Student: What is the target?

Tutor: BolA, a small protein from Gammaproteobacteria. The site is a helical stretch and the loop and strand that follow it.

Student: The target sequence is MDSVESQITFILNEHFNIENLEVINESYMHNVPINSETHFKLILVSDDFFNMSLIHRHKKIYLILEHLMKKIHALSIHAFTYDEYQKNNRSLESPNCKN

The starting design, an 88-residue minibinder, is SIEEVLETVVLMLKIAKKTNDREALRYVIEYVAEKFGTDPESVKKLKKIVEKKDVKVAIEAILEYLKKNSKDLSPEEVEKLAKKVREN

Predicted structure:
Amino acid sequence: MDSVESQITFILNEHFNIENLEVINESYMHNVPINSETHFKLILVSDDFFNMSLIHRHKKIYLILEHLMKKIHALSIHAFTYDEYQKNNRSLESPNCKN
Amino acid sequence: SIEEVLETVVLMLKIAKKTNDREALRYVIEYVAEKFGTDPESVKKLKKIVEKKDVKVAIEAILEYLKKNSKDLSPEEVEKLAKKVREN
Repeated sequence: MDSVESQITFILNEHFNIENLEVINESYMHNVPINSETHFKLILVSDDFFNMSLIHRHKKIYLILEHLMKKIHALSIHAFTYDEYQKNNRSLESPNCKN
Repeated sequence: SIEEVLETVVLMLKIAKKTNDREALRYVIEYVAEKFGTDPESVKKLKKIVEKKDVKVAIEAILEYLKKNSKDLSPEEVEKLAKKVREN
């Protein structure tokens, strides 16, 4: 039985030449049942994003994950080239969400 | 092209609504500001709404801004966009 996290990881690896990928289940930060897979933070580092604006990176990732979006209540996406990731590590901190 | 810009805005707003993704809304505000020359005070106001309001409320604020302030779009064109965003 594949988790939502595993399905995200598999699909992204099929579509990007990935330098680093973190798929973080943040469901526990919300008022949801334990072991829920509804809230994710995605950190994707790939030079496939070179010369691609931030909005177009988001668009591409959403289209790739389209069929999994039915299972996800919230998704925050942080897409970087390798050089951008090296410069912006501290900006990857999740917002504190409380219901 | 302007058509490609609008298609991108519609798609991102629909996804933000479906997944409750505030980051998508922040990127739409930046993109609209770049493409339509939005004044800094309006950008600041829209970003504040995205931080504080429900995602659906923030989406409507973005659409209303486009309707009132885009010289490239008629109010009728923006209402067509708004209908596409709301169809979900």

Tutor: Every structure and effect here is computed by comparing predicted complexes, not measured. Each mutant is judged against the parent, the best design so far. Changes are always in the binder, and the residues they touch are the target's.

Student: In the binder's first helix, Ile15 rests on Tyr62. In its second, Ala24 grazes His58, and Tyr27 covers Leu54, Ile55 and His58. How would I15V, A24Q and Y27H change the interaction?

Tutor: They are predicted to weaken it, leaving no reliable pose. Smaller or more polar side chains may cover this greasy surface less well.

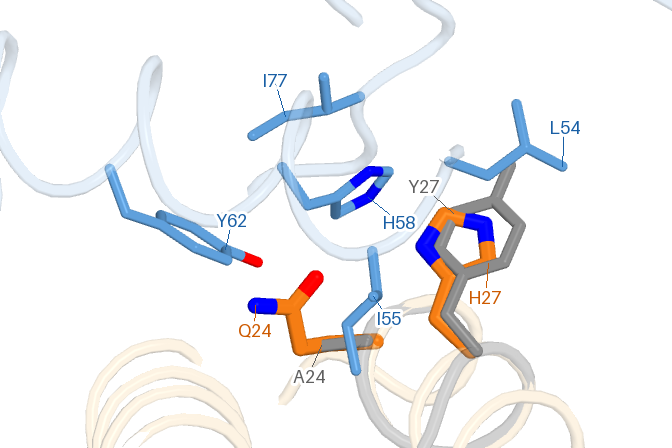
Y27H and A24Q overlaid on the parent's pose near Leu54, Ile55, His58 and Tyr62, with old side chains gray, new ones orange and target residues blue. These views use one predicted model apiece and draw its polar contacts as dashes; the discussion ignores those that don't recur across predictions.

Student: Met12 lies against Ile55, His58 and Lys59, Glu23 brushes His58 and His78, and Tyr31 meets Ile55 and His56. Are M12R, E23Q and Y31L tolerated without loss of affinity?

Tutor: No, predicted affinity drops, and the binder's placement becomes uncertain. Arginine near the target's Lys59 could be repelled.

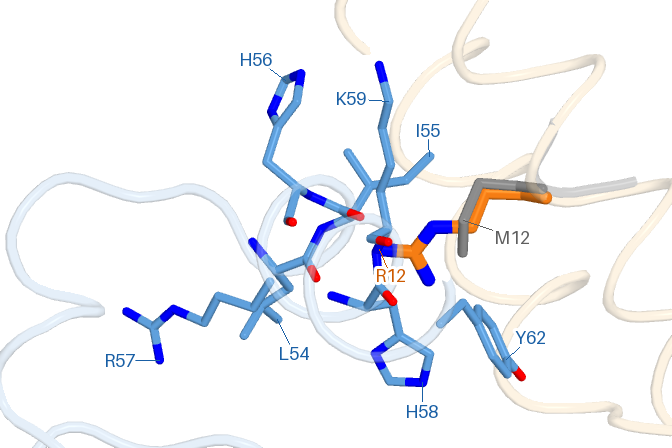
M12R overlaid on the parent's pose near Ile55, His58 and Lys59.

Student: Leu11 touches Lys59 and Leu63. What consequence does L11R have, together with M12R and E23A at those same neighboring sites?

Tutor: Modelled binding becomes weaker, again without a dependable pose. Both arginines would bring positive charge toward the target's Lys59.

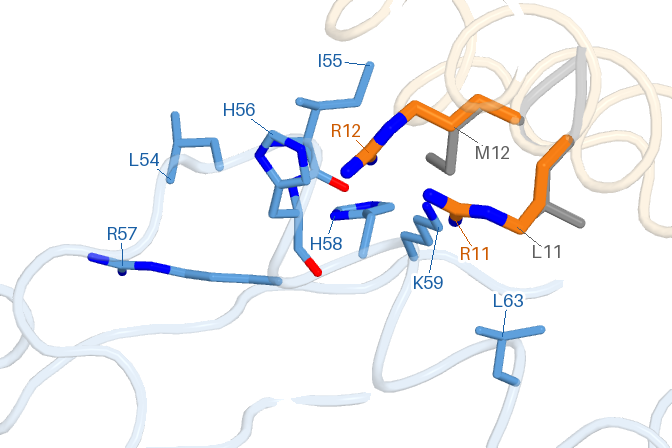
M12R and L11R overlaid on the parent's pose near Ile55, Lys59 and Leu63.

Student: Thr19 only skims Tyr62, Met69 and the stretch from Ile72 to Leu75, as Ala24 does His58. How would T19F and A24L change the interaction?

Tutor: They are predicted to strengthen it, so this mutant becomes the parent. Phe19 settles against Met69, Ile72, His73 and Ala74, and Leu24 reaches Tyr62. The added nonpolar contact probably outweighs losing Asp21's hydrogen bond to Tyr62 and Tyr27's contact with Ile55.

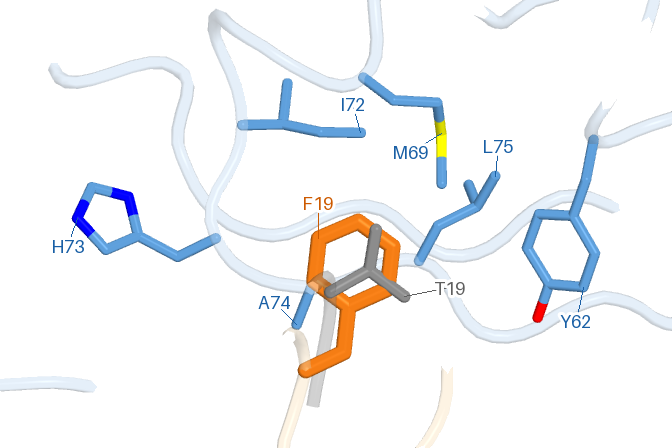
T19F beside Met69, Ile72, His73 and Ala74.

Student: With Ile15 on Tyr62 and Phe19 in that patch around Met69, are I15T and F19L tolerated?

Tutor: No, the predicted loss is large, and no trustworthy pose emerges. Both changes shrink the nonpolar surface, a plausible cause.

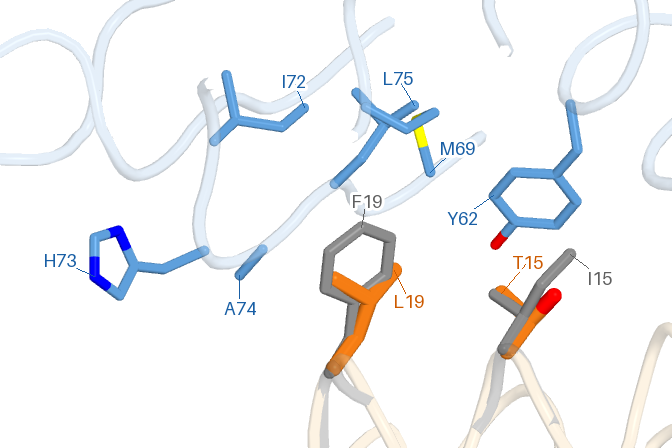
F19L and I15T overlaid on the parent's pose near Tyr62, Met69 and Ile72.

Student: At the same two positions, what consequence do I15L and F19Y have?

Tutor: Binding is expected to weaken. The pose is too uncertain to explain why, though tyrosine's hydroxyl might be awkward to bury.

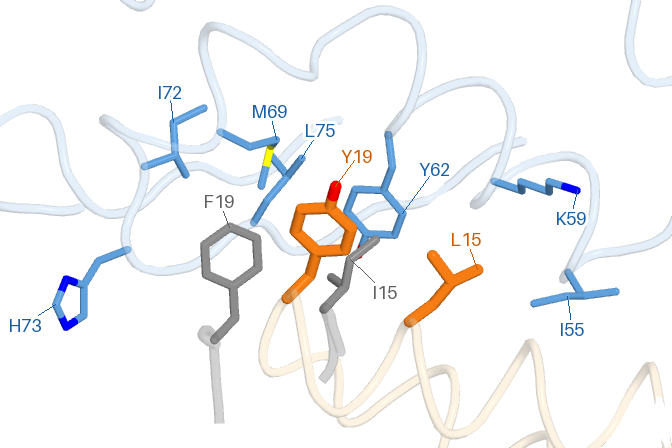
F19Y and I15L with Tyr62, Met69, Ile72 and His73.

Student: Leu11 contacts Lys59 and Leu63, Phe19 the Met69 patch, and Leu24 Tyr62. How would L11K, F19M and L24P change the interaction?

Tutor: They would weaken it in the prediction, which finds no firm placement. Proline could disrupt the binder's second helix, and lysine would face a like charge.

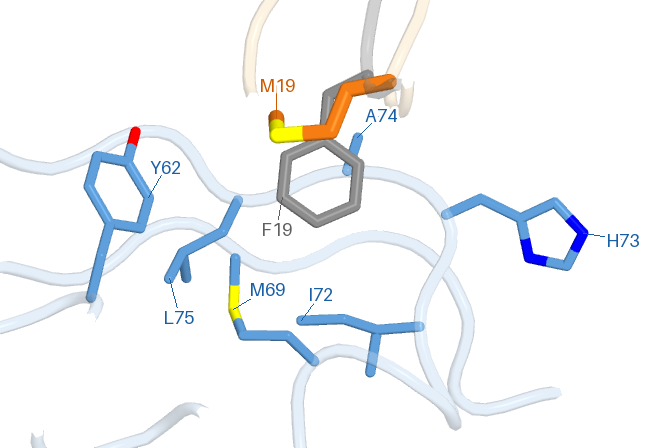
F19M overlaid on the parent's pose near Met69, Ile72, His73 and Ala74.

Student: Glu4 grazes Lys59, Ile15 sits on Tyr62, and Glu23 now has no lasting contact. Are E4V, I15T and E23R tolerated?

Tutor: No, computed affinity falls sharply, with no credible pose. Both mutants containing I15T fare very poorly, hinting that the position prefers a hydrophobic residue, though neither isolates it.

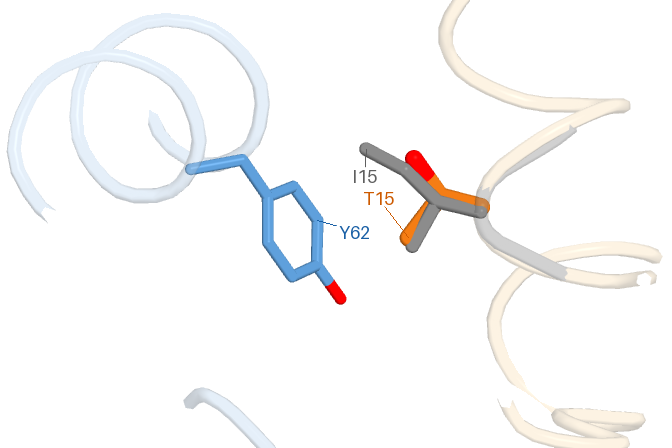
I15T overlaid on the parent's pose beside Tyr62.

Student: Phe19 fills the Met69 patch, Glu23 is free, and Tyr27 lies on Leu54 and His58. What consequence do F19G, E23Y and Y27S have?

Tutor: Predicted binding becomes weaker, and the pose is unresolved. Stripping away both existing rings probably removes too much packing.

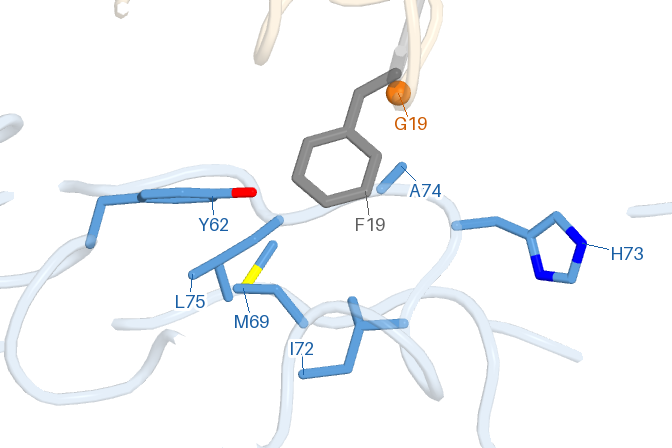
F19G beside Met69, Ile72, His73 and Ala74.

Student: Ile15 and Leu24 both lean on Tyr62. How would I15L and L24T change the interaction?

Tutor: They are predicted to weaken it. Leu15 keeps the contact, but Thr24 hardly reaches Tyr62 or His58, suggesting it is too short. Leu11 also leaves Leu63, and Lys18 loses its hydrogen bond to Met69's backbone.

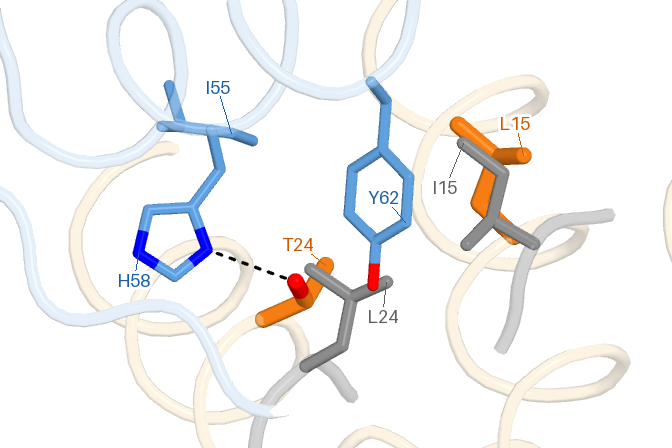
L24T and I15L with Ile55, His58 and Tyr62.

Student: Met12 touches Ile55, Lys59 and Tyr62, Lys18 bonds to Met69's backbone, and Asp21, in the binder's loop, skims Tyr62 and Leu75. Are M12V, K18R and D21Q tolerated?

Tutor: Yes, predicted affinity even improves, making this the parent. Val12 keeps only Ile55, but Arg18 hydrogen-bonds to the backbones of Met69 and Ile72, and Gln21 to that of Leu75. Phe19 gains Tyr62, and Tyr27 regains Ile55. The longer polar side chains may help by reaching exposed target backbone.

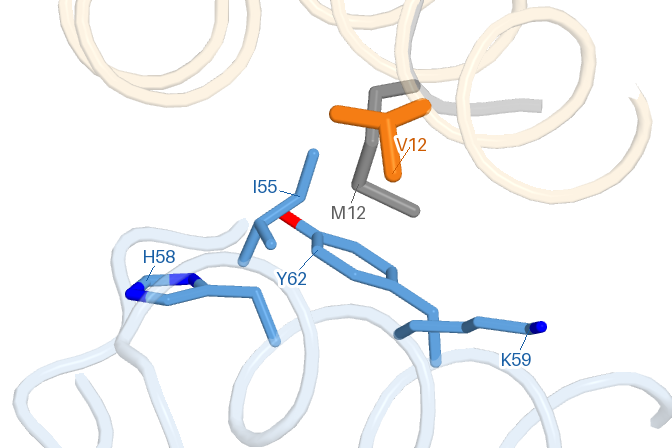
M12V beside Ile55, His58, Lys59 and Tyr62.

Student: Arg18 makes those backbone bonds, and Phe19 touches Tyr62, Met69, His73 and Ala74. What consequence do R18D and F19M have?

Tutor: Modelled binding becomes weaker. Met19 stays in the patch, trading Tyr62 for Ile72, while Asp18 holds nothing steadily. Aspartate cannot donate hydrogen bonds to backbone carbonyls, which may explain the loss.

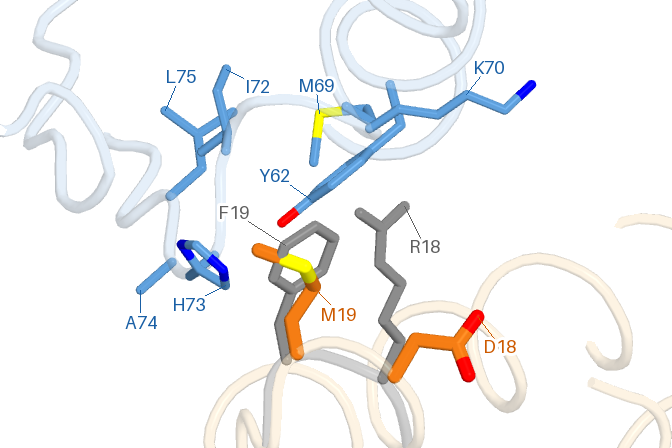
F19M and R18D with Tyr62, Met69, Ile72 and His73.

Student: Thr8 touches Ile55 and hydrogen-bonds to Lys59, Leu11 meets Lys59 and Leu63, and Leu24 meets His58 and Tyr62. How would T8Q, L11K and L24Q change the interaction?

Tutor: They are expected to weaken it greatly, with no convincing pose. Charge repulsion and lost hydrophobic packing could both contribute.

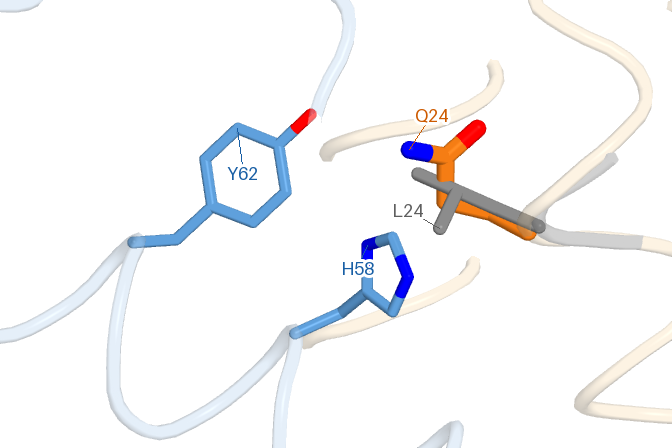
L24Q overlaid on the parent's pose near His58 and Tyr62.

Student: With Leu11 on Lys59 and Leu63, and Arg18 bonded to Met69 and Ile72, are L11N and R18Y tolerated?

Tutor: No, much predicted affinity is lost, and the placement is unreliable. Asparagine gives up packing without offering a charge, and tyrosine probably cannot reproduce arginine's bonds.

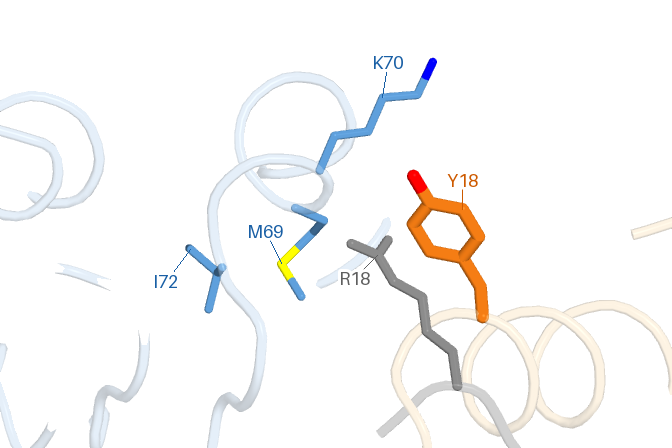
R18Y beside Met69, Lys70 and Ile72.

Student: Leu11 still touches Lys59 and Leu63, Glu23 is free, and Tyr27 covers Leu54, Ile55 and His58. What consequence do L11D, E23D and Y27V have?

Tutor: Predicted binding becomes much stronger, and this is the new parent. The pose shifts. Asp11 forms a salt bridge with Lys59, Asp23 hydrogen-bonds to His58 and Tyr62 and touches Leu75, and Val27 keeps the tyrosine's partners. Thr8 exchanges Lys59 for His56, Val12 gains Lys59, Ile15 gains Leu63, and Arg18 releases Met69. Compact side chains with matching polar partners probably fit better, though the credit is shared.

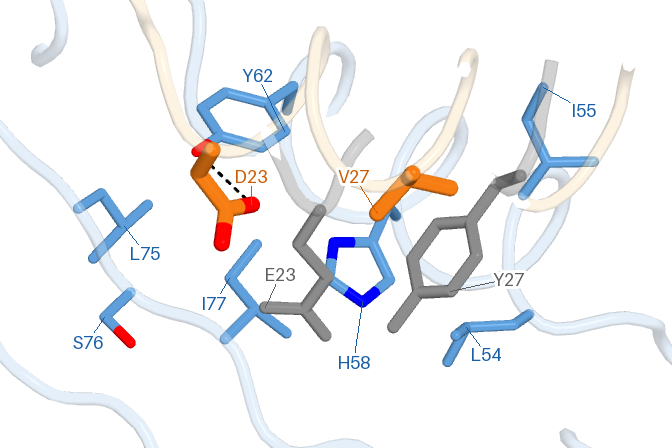
Y27V and E23D with Leu54, Ile55, His58, Tyr62 and Leu75.

Student: Asn20 grazes His73, Leu24 contacts His58 and Tyr62, and Val27 contacts Leu54, Ile55 and His58. How would N20L, L24N and V27I change the interaction?

Tutor: They would weaken it markedly in the prediction. Leu20 and Ile27 keep the same partners, but Asn24 loses His58, and Asp23 slips off Leu75. Position 24 again seems to need a hydrophobic side chain.

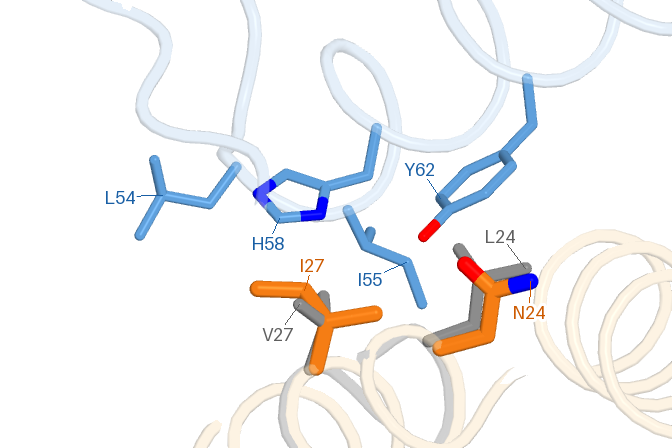
V27I and L24N with Leu54, Ile55, His58 and Tyr62.

Student: Ile15 touches Tyr62 and Leu63, while the binder's Glu77, in its fifth helix, has no steady contact. Are I15L and E77Q tolerated?

Tutor: Yes, computed affinity improves, and both carry forward. Gln77 stays off the interface. Leu15 keeps only Leu63, while Phe19 and Asp23 gain packing against Tyr62, and Asp23 against Ser76. Leucine may make room for its neighbors. It also appears in earlier losing mutants, so context or the accompanying changes likely matter.

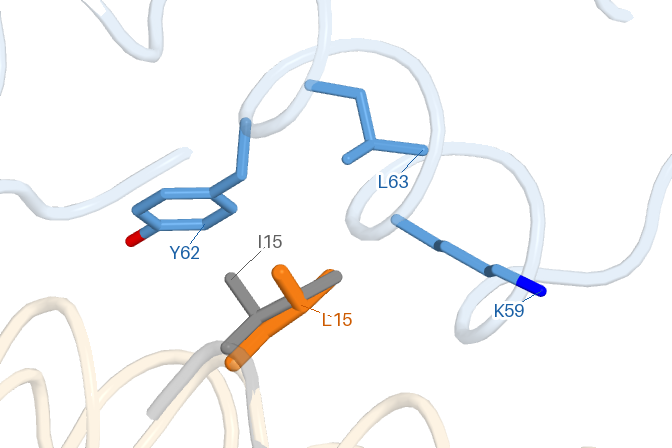
I15L beside Lys59, Tyr62 and Leu63.

Student: Thr8 touches Ile55 and His56. Asp23 bonds to His58, Tyr62 and Ile77's backbone, and Val27 covers Leu54, Ile55 and His58. What consequence do T8H, D23N and V27N have?

Tutor: Predicted binding becomes far weaker. His8 gains a hydrogen bond to Lys59, and Asn27 one to His58. However, Asn23 swaps the aspartate's bonds for one to Leu75's backbone, Asn27 leaves Leu54 and Ile55, and Leu24 leaves His58. The new bonds apparently cannot repay those losses.

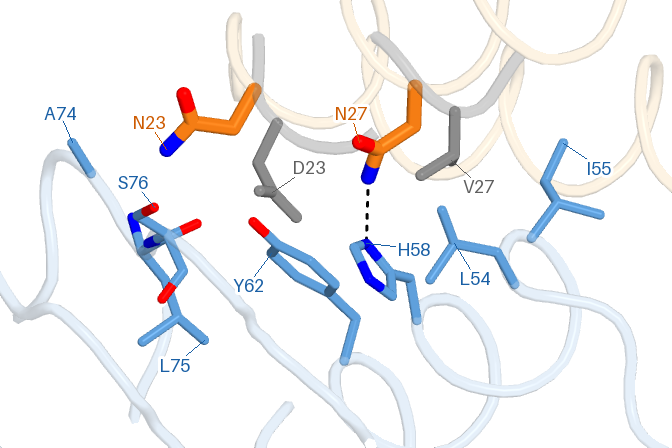
D23N and V27N with Leu54, Ile55, His58, Tyr62 and Leu75.

Student: Thr8 rests on Ile55 and His56, Asp11 pairs with Lys59, and Leu46, in the third helix, has no steady target contact. How would T8D, D11E and L46A change the interaction?

Tutor: They are predicted to weaken it. Glu11 keeps the salt bridge, and Asp8 bonds to His56 but leaves Ile55. Asp23 loses Leu75 and Ser76. Reduced packing may be responsible, and Ala46 could loosen the binder's own fold.

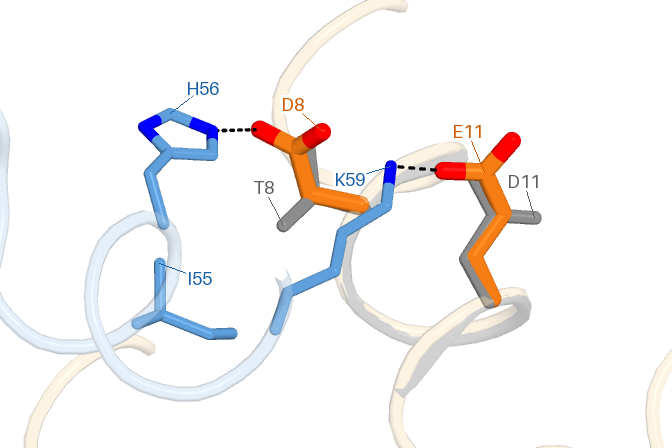
T8D and D11E with Ile55, His56 and Lys59.

Student: Which design is best overall?

Tutor: The mutant that adds I15L and E77Q, with a confident modelled interface and far stronger predicted binding than the start. It also carries L11D, M12V, K18R, T19F, D21Q, E23D, A24L and Y27V.

Its sequence is SIEEVLETVVDVLKLAKRFNQRDLLRVVIEYVAEKFGTDPESVKKLKKIVEKKDVKVAIEAILEYLKKNSKDLSPEQVEKLAKKVREN

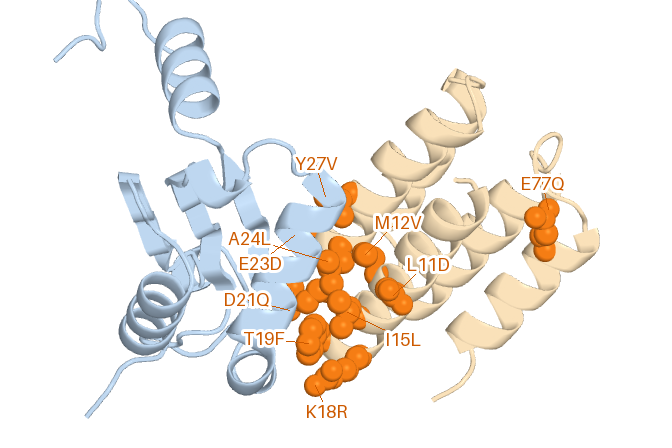
The final complex, with the target pale blue, the binder pale orange and side chains that differ from the start as orange spheres.

Student: What does this target want from a binder?

Tutor: The predictions favor compact side chains at binder positions 8, 12 and 27 around the target's Ile55, and hydrophobic ones at 15 against Leu63, 19 against Tyr62 and Met69, and 24 against His58 and Tyr62. Around these, they favor aspartate at 11 for Lys59, aspartate at 23 for His58 and Tyr62, glutamine at 21 for the backbone of Ile72, His73 and Leu75, and arginine at 18, which ends up paired with Glu66.

Since changes come in groups, individual preferences are inferences. Still, the predictions argue against positive charge facing Lys59, polar residues at 15, 24 or 27, and giving up Phe19 or Asp23.